# Shaping an antibody interface against copper-exporting P-type ATPase A

A lysine flanked by glutamates along one helix is the most distinctive residue of the site considered here, on copper-exporting P-type ATPase A from *Candidatus* Ornithobacterium hominis. The binder is an antibody Fv. All structures and binding effects below, however plausible, are predictions rather than measurements.

Target sequence: MTTKIYKINGMQCTGCADSIVENIKKIENVADANVDFDSKSMSITGSPDEEVIQKVVEGLGYSLQN

Starting design: VH: QVQLLQGGAGLLKPSETLSLTCAVYGGSVSDIIWSWIRQPPGKGLEWIGEIKLPEHTNYNPSLESRISISVDTSKNQVFLRVRFVTAADTAVYFCSGRTFDYETYTLIFIWGQGTMVTVSS VL: DIVMTQSPLSLPVTPGEPASISCRSSQSLVDSNGRSDLVWYLQKPGQAPHLLIYLTSDRASGVPGRFSGSGSGTDFTLKISRVEVEDVGVYYCMQRSPNSLTFGQGTKLEIK

Modelled complex:
């Protein structure tokens, strides 16, 4: 399994981080996910579809940084 | 399916406070980004503000001093308050929600049918 | 604040012909995986807007294949390959960025 790191824009509270993790973990082929509020970064372990990650993050009102 | 029912008073006098509700069915308010949008008669759409999890609000800067948006999770309701209304606040007010659907892997956009609000002159 | 400018504002078309609506943002929109959070709505008289396109190019469920969206940066386009009478209404683009949600002015599509 591989772990990928993403930067998230628009996260302004620690509860936001928990919500992102909860929703990312619902994606097929996600083994684990963590969000660090201070660095605005998210780690995802597994093999999920990248477009689905974007849609989930955008659906929560945040965006992924290139 | 998430569905929205809007409520609240539709006729106001200047300086009164507009209070609108949006009741949510088939989903939790904690799973959705809620927006309020308004449309003056014959004109375009204007974003009022949004609320997203847990209690994070963004407001249109031109309205920020007069508005508040809140959620009551126990009643599954989203609220809009606009203080000190004038004739310029006459519009149809919509609540709208945005969420991700894990069965179809698509974004879902939901709109109420709107509440006509008239501020007398 | 991000201003969305639509053109044209009025679009008379003959049924069966293509139509194209432009939406330009005052700032480059944030772009993940090559697609900005740019939405197209159709609003028919007396109704709430209904979704056509999200994330620049994804068609919403039930939207006919004749509708397509494209663009990046500051320039975005909605195309209708063959206009039908049922397509009449006002089209709005909308951008969402983390601190801003703004609509274009609208494009009224009507049959000539």
């Amino acid at each position: 399994m591989t772990t990928k790191i993403y930067k998230i824009n628009g996260m302004q509270c620690t509860g936001c981080a928990d919500s992102i993790v909860e929703n990312i973990k619902k994606i097929e082929n996600v083994a684990d996910a963590n969000v660090d509020f201070d660095s605005k970064s998210m780690s995802i372990t597994g093999s999920p579809d990248e477009e689905v990650i974007q849609k989930v993050v955008e659906g929560l009102g945040y965006s992924l940084q290139n | 399916q998430v569905q929205l029912l809007q409520g609240g008073a539709g006729l106001l006098k200047p300086s009164e406070t507009l209070s609108l509700t949006c009741a949510v069915y088939g989903g939790s308010v904690s799973d959705i980004i809620w927006s309020w949008i308004r449309q003056p008669p014959g004109k375009g759409l204007e974003w009022i503000g949004e609320i997203k999890l847990p209690e994070h609000t963004n407001y249109n800067p031109s309205l920020e001093s007069r508005i508040s948006i809140s959620v009551d999770t126990s009643k599954n309701q989203v609220f809009l308050r606009v203080r000190f209304v004038t004739a310029a606040d006459t519009a149809v007010y919509f609540c709208s929600g945005r969420t991700f659907d894990y069965e179809t892997y698509t974004l879902i956009f939901i709109w109420g049918q709107g509440t006509m609000v008239t501020v007398s002159s | 604040d991000i201003v969305m400018t639509q053109s044209p504002l009025s679009l008379p078309v003959t049924p069966g012909e293509p139509a194209s609506i432009s939406c330009r943002s005052s700032q480059s929109l944030v772009d993940s995986n090559g697609r900005s959070d740019l939405v197209w709505y159709l609003q028919k008289p007396g109704q709430a807007p209904h979704l056509l396109i999200y994330l620049t190019s994804d068609r919403a469920s039930g939207v006919p294949g004749r509708f397509s969206g494209s663009g990046s940066g500051t320039d975005f386009t909605l195309k209708i390959s063959r206009v039908e009478v049922e397509d009449v209404g006002v089209y709005y683009c909308m951008q969402r960025s983390p601190n801003s949600l703004t609509f274009g002015q609208g494009t009224k599509l009507e049959i000539k």

Numbering is sequential along each chain. Binder residues are marked heavy or light, and unmarked residues belong to the target. Each candidate is compared with the parent, the best design so far.

## 1. Heavy positions 53 and 56

When heavy Leu53→His/His56→Gln is introduced, the predicted complex is tighter. In CDR-H2, the glutamine keeps the old histidine's hydrogen bond to Gln12, adds bonds to the backbone of Gly10 and Gln12, and lies against Cys16. A flexible amide plausibly suits this loop's exposed backbone. Heavy position 53, formerly against Ser19, now only grazes the target. Their contributions are not separated, and both mutations are carried forward.

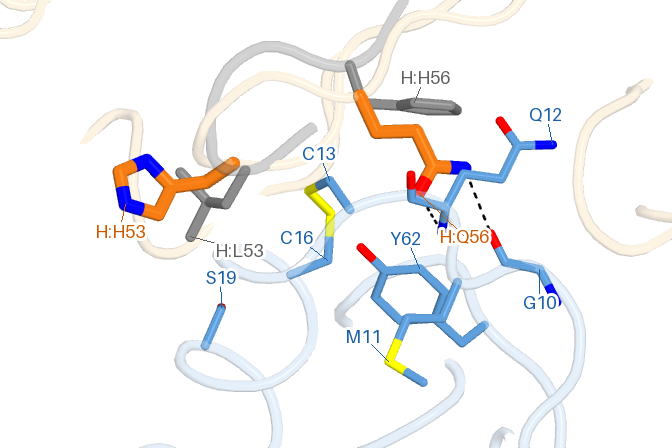
Heavy Leu53→His/His56→Gln near Gly10, Gln12, Cys16 and Ser19, with old side chains gray, new ones orange and target residues blue. Dashes in these pictures mark polar contacts in a single prediction; a bond that most other predictions lack is treated as absent in the text.

## 2. Heavy position 56 and light position 33

The binder bearing heavy Gln56→Ser/light Asn33→Lys is predicted to underperform the parent. The shorter serine still bonds to Gln12 but loses the loop's backbone. The lysine trades hydrogen bonds with Gln54 and the Glu50 backbone for contact with Tyr6. Either mutation could be responsible, and neither is kept.

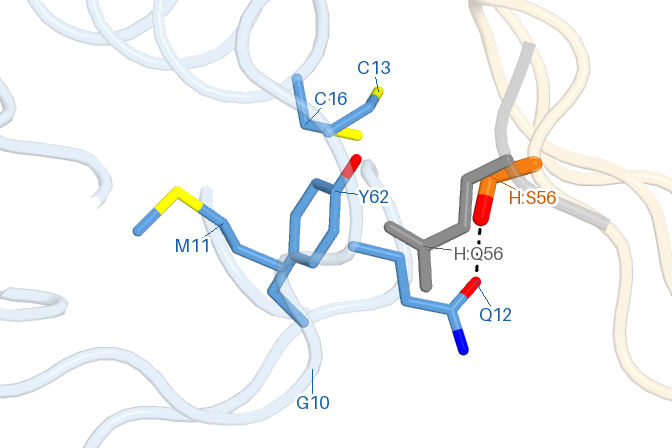
Heavy Gln56→Ser beside Gly10, Gln12 and Cys16.

## 3. Light position 32

After light Ser32→Tyr, the binder is expected to hold the target more tightly than the parent does. This CDR-L1 position keeps its contacts with Gln54 and Leu64, while the ring reaches Tyr6, Gln65 and Asn66 and the hydroxyl bonds to Glu50. The broader coverage apparently outweighs the hydrogen bonds lost by neighboring light Asn33. The tyrosine is retained.

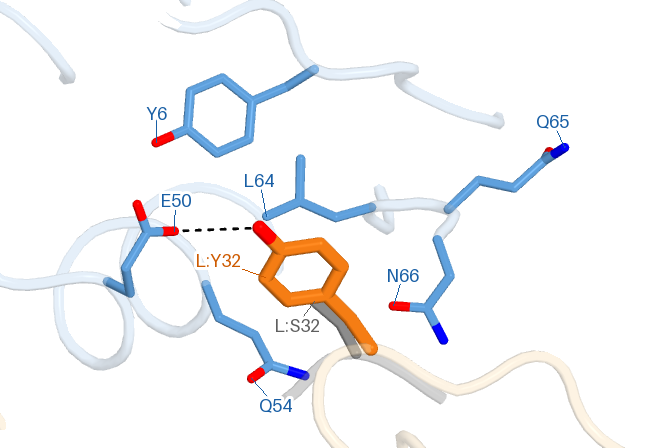
Light Ser32→Tyr among Tyr6, Glu50, Gln54 and Leu64.

## 4. Light position 37

For light Asp37→Leu, the computed verdict is that binding is destabilized. Leucine stays against Glu58 and removes a close pairing of negative charges, which might seem helpful. However, the heavy chain loses contacts with Gly59 and Leu60 and a hydrogen bond to Lys55. A hydrophobic group beside the carboxylate may disturb how the Fv sits. The aspartate stays.

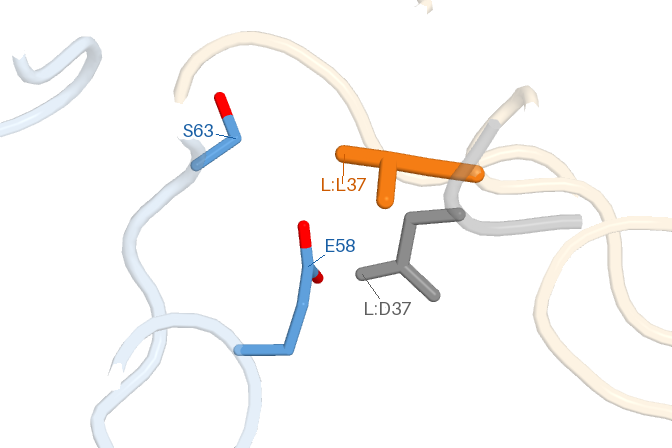
Light Asp37→Leu with Glu58 and Ser63.

## 5. Heavy positions 33 and 100

When heavy Ile33→Tyr/Phe100→Ser is introduced, the modelled complex is far weaker. In the parent, the isoleucine rests on Leu60 and the phenylalanine covers Val52, Lys55 and Val56. The candidate has no reliable binding geometry, so crowding by tyrosine and loss of the phenyl ring remain conjectures. The parent stands.

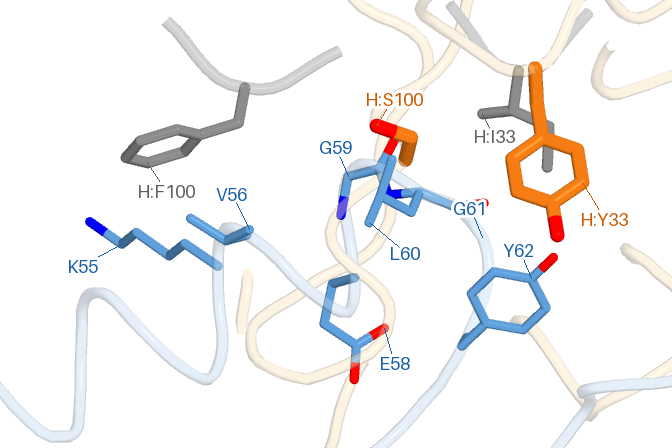
Heavy Ile33→Tyr/Phe100→Ser laid onto the parent's pose near Lys55, Val56 and Leu60.

## 6. Heavy positions 33, 55, 102 and 105

The binder bearing heavy Ile33→Val/Glu55→Arg/Tyr102→Phe/Tyr105→Glu is predicted to outperform the parent. Valine preserves the Leu60 contact, and arginine, replacing a glutamate that brushed Cys13, finds no steady partner. Phenylalanine gives up hydrogen bonds to Asn23 but lies against Asn23, Lys26 and Val56. The new glutamate keeps Val52, loses bonds to Glu28 and Lys55, and sits near the like charge of Glu28.

These local changes hardly explain the gain, which may arise elsewhere: heavy Arg98 now forms a salt bridge with Glu58, and heavy Leu107 also meets that residue. All four mutations are carried forward.

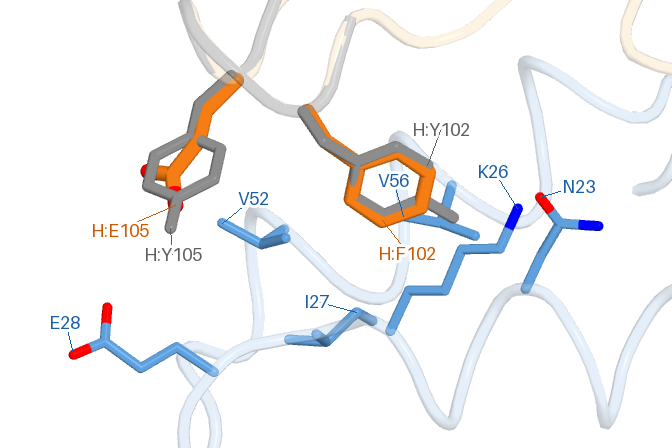
Heavy Tyr102→Phe/Tyr105→Glu with Asn23, Lys26, Glu28, Val52 and Val56.

## 7. Heavy positions 98, 105 and 107 and light position 33

After heavy Arg98→Lys/Glu105→Arg/Leu107→His with light Asn33→Asp, the binder is expected to hold on far more loosely than the parent does. The heavy mutations alter residues facing Glu58, Val52 and Lys55, whereas the light asparagine was marginal. Disruption along this helix is plausible, but no dependable model shows the new contacts. None is kept.

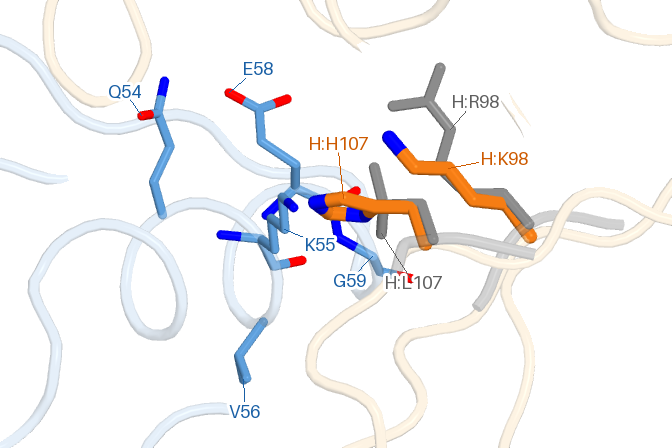
Heavy Arg98→Lys/Leu107→His superposed on the parent's pose beside Lys55, Glu58 and Gly59.

## 8. Heavy position 100

Heavy Phe100→Ser alone is computed to be strongly destabilizing for binding. No convincing arrangement of the complex remains. A small hydroxyl side chain presumably cannot replace a ring spread over Val52, Val56 and the aliphatic stem of Lys55. This mutation could by itself account for candidate 5, and the phenylalanine stays.

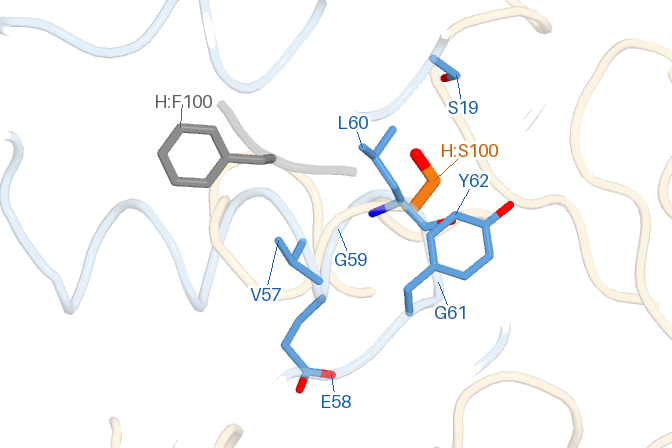
Heavy Phe100→Ser placed in the parent's pose, with Val57, Glu58, Gly59 and Leu60.

## 9. Heavy positions 57 and 98 and light positions 96 and 98

When heavy Thr57→Ile/Arg98→Lys and light Arg96→Ser/Pro98→Thr are introduced, predicted binding is essentially unchanged. Lysine keeps the bond to the Glu58 backbone, though not the salt bridge or the Gly59 contact, and heavy position 57 remains peripheral. CDR-L3 loosens its packing on Asn9, Gly10 and Gly61, perhaps offset by a new bond from the light Ser97 backbone to Asn9. The parent is retained.

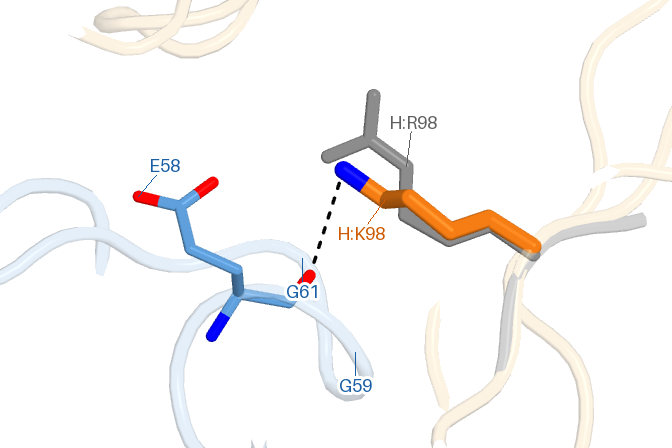
Heavy Arg98→Lys beside Glu58, Gly59 and Gly61.

## 10. Heavy positions 98 and 102 and light positions 55 and 98

The binder bearing heavy Arg98→Lys/Phe102→Ile and light Leu55→Tyr/Pro98→Glu is predicted to fall far short of the parent. Isoleucine loses the ring's contacts with Asn23, Lys26 and Val56. Tyrosine keeps Glu58 but not Lys55, and glutamate keeps Gly10 but not Asn9. Hydrogen bonds to Gln12 also disappear. Because candidate 9 tolerates the lysine, suspicion falls on the other mutations. All are discarded.

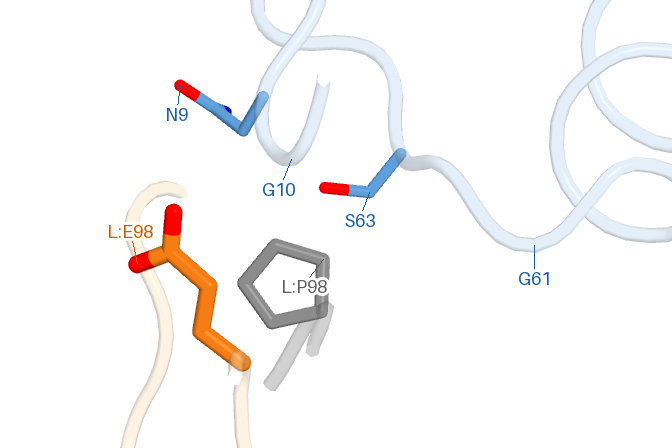
Light Pro98→Glu near Asn9, Gly10 and Gly61.

## 11. Heavy positions 33, 54, 100 and 102

After heavy Val33→His/Pro54→Ala/Phe100→Glu/Phe102→Tyr, the modelled hold on the target is far looser than the parent's. The original residues supply nonpolar contacts to Leu60, to Gly15 and Cys16, and around Val56, but their replacements cannot be placed reliably. Given candidate 8, exchanging heavy Phe100 for a charge is a likely contributor. The parent stands.

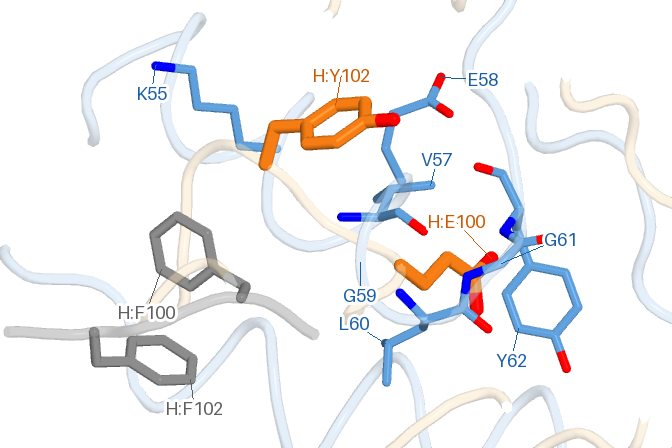
Heavy Phe100→Glu/Phe102→Tyr laid onto the parent's pose, with Lys55, Glu58 and Leu60.

## 12. Heavy position 98 and light positions 35, 37 and 99

For heavy Arg98→Met with light Arg35→Lys/Asp37→Asn/Asn99→Ser, the computed verdict is roughly neutral. Methionine keeps Gly59 but forfeits the polar bonds to Glu58, and serine lets go of Gly10. Lysine preserves the salt bridge with Glu51, while asparagine replaces a like-charge approach to Glu58 with a hydrogen bond. Gains and losses may cancel, and nothing is carried forward.

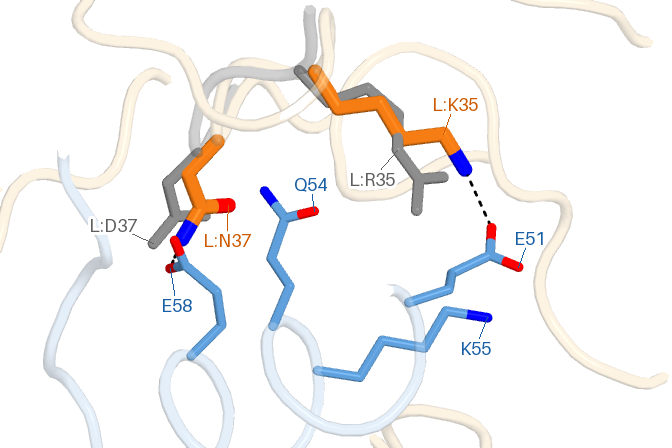
Light Arg35→Lys/Asp37→Asn facing Glu51, Gln54, Lys55 and Glu58.

## 13. Heavy positions 58 and 107 and light positions 35 and 37

When heavy Asn58→Arg/Leu107→Gly and light Arg35→Ile/Asp37→Glu are introduced, the predicted complex is far weaker. No trustworthy structure emerges, so the reasons are inferred. Glycine has no side chain to cover Lys55 and Glu58, and isoleucine cannot form the Glu51 salt bridge. Arginine may upset the bond to Gln12, and glutamate may push its charge nearer Glu58. The set is dropped.

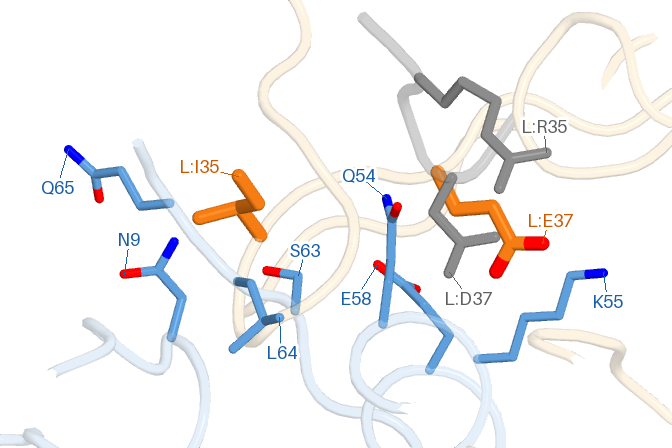
Light Arg35→Ile/Asp37→Glu superposed on the parent's pose near Gln54, Lys55 and Glu58.

## 14. Heavy positions 56 and 99

The binder bearing heavy Gln56→Gly/Thr99→Phe is predicted to perform like the parent. Glycine abandons the hydrogen bonds to Gly10 and Gln12, and phenylalanine, like threonine, only skims Gly59. New light-chain contacts with Lys55, Gly61 and Asn66 may compensate, or the glutamine may matter less than its bonds suggest. The parent is unchanged.

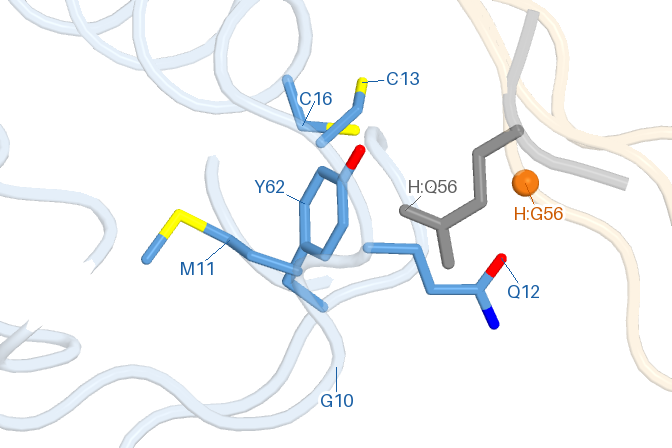
Heavy Gln56→Gly beside Gly10, Gln12 and Cys16.

## 15. Heavy positions 33, 52 and 98 and light position 98

After heavy Val33→Trp/Lys52→Ser/Arg98→Leu with light Pro98→Leu, the binder is expected to grip far more loosely than the parent does. Tryptophan extends from Leu60 to Gly61. Serine bonds to Tyr62 but loses the lysine's packing and its bond to the Gly61 backbone. The heavy leucine gives up Glu58, and the light leucine gives up Gly10. Redistributed bulk around Gly61 may unsettle the fit, although no single cause is isolated. None is kept.

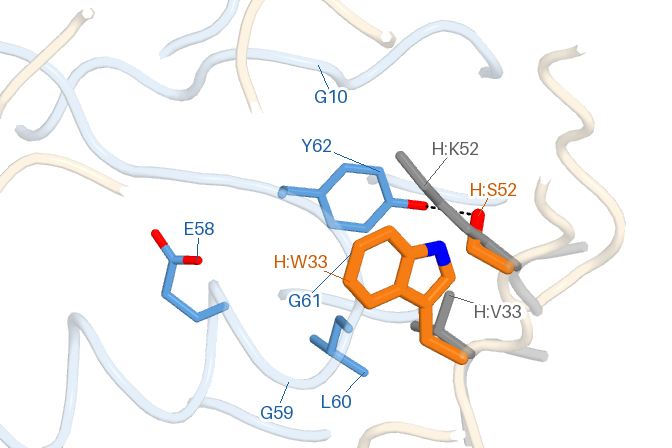
Heavy Val33→Trp/Lys52→Ser around Leu60, Gly61 and Tyr62.

## 16. Heavy position 54 and light position 33

Heavy Pro54→Ile/light Asn33→Gly is computed to be about neutral for binding. The proline's contacts with Gly15 and Cys16 vanish, but heavy Arg55 reaches Gly15 and heavy His53 engages Leu60, suggesting that CDR-H2 can adjust. Light position 33 is marginal before and after. Neither mutation is adopted.

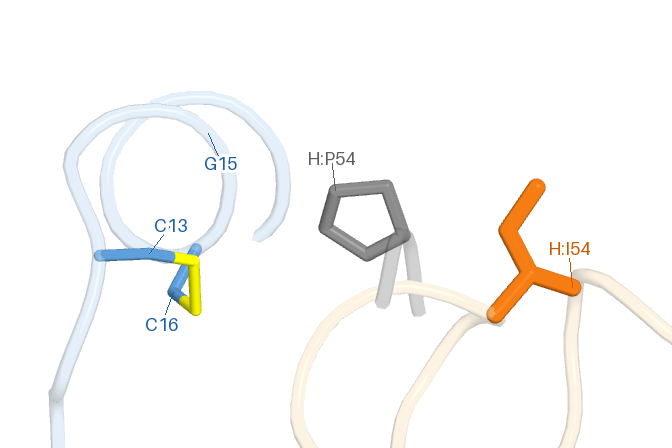
Heavy Pro54→Ile near Cys13, Gly15 and Cys16.

## The resulting design

Candidate 6 is the best overall and is predicted to bind far better than the starting design. It carries heavy Ile33→Val/Leu53→His/Glu55→Arg/His56→Gln/Tyr102→Phe/Tyr105→Glu and light Ser32→Tyr, and its interface is modelled with confidence.

Final sequence: VH: QVQLLQGGAGLLKPSETLSLTCAVYGGSVSDIVWSWIRQPPGKGLEWIGEIKHPRQTNYNPSLESRISISVDTSKNQVFLRVRFVTAADTAVYFCSGRTFDFETETLIFIWGQGTMVTVSS VL: DIVMTQSPLSLPVTPGEPASISCRSSQSLVDYNGRSDLVWYLQKPGQAPHLLIYLTSDRASGVPGRFSGSGSGTDFTLKISRVEVEDVGVYYCMQRSPNSLTFGQGTKLEIK

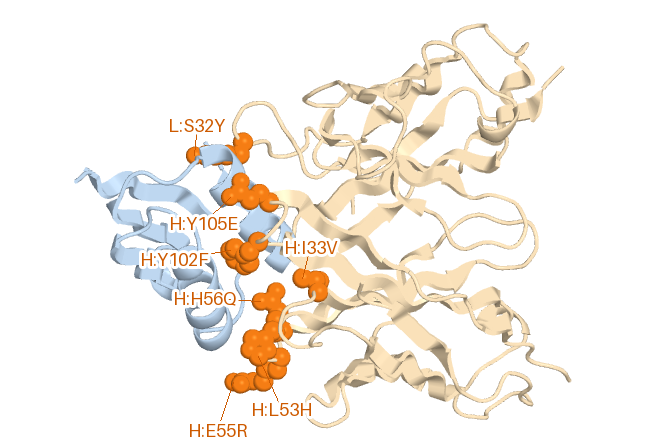
The whole final complex, with the target pale blue, the binder pale orange and side chains that differ from the start as orange spheres.

## What the target asks of a binder

The predictions favor aromatic coverage most clearly at two positions: phenylalanine at heavy 100, over Val52, Lys55 and Val56, and tyrosine at light 32, between Tyr6, Glu50 and the target's final residues. Both are supported by single mutations.

Less certain evidence, from combined mutations, favors a ring at heavy 102, a compact aliphatic residue at heavy 33, lysine at heavy 52, leucines at heavy 107 and light 55, and a positive charge at light 35 opposite Glu51. Heavy 54, 56 and 98 appear more forgiving, despite their contacts.

The models disfavor a small polar residue at heavy 100, and probably an acidic one. They also disfavor leucine at light 37, where a short polar side chain, aspartate or apparently asparagine, is the preferred neighbor for Glu58.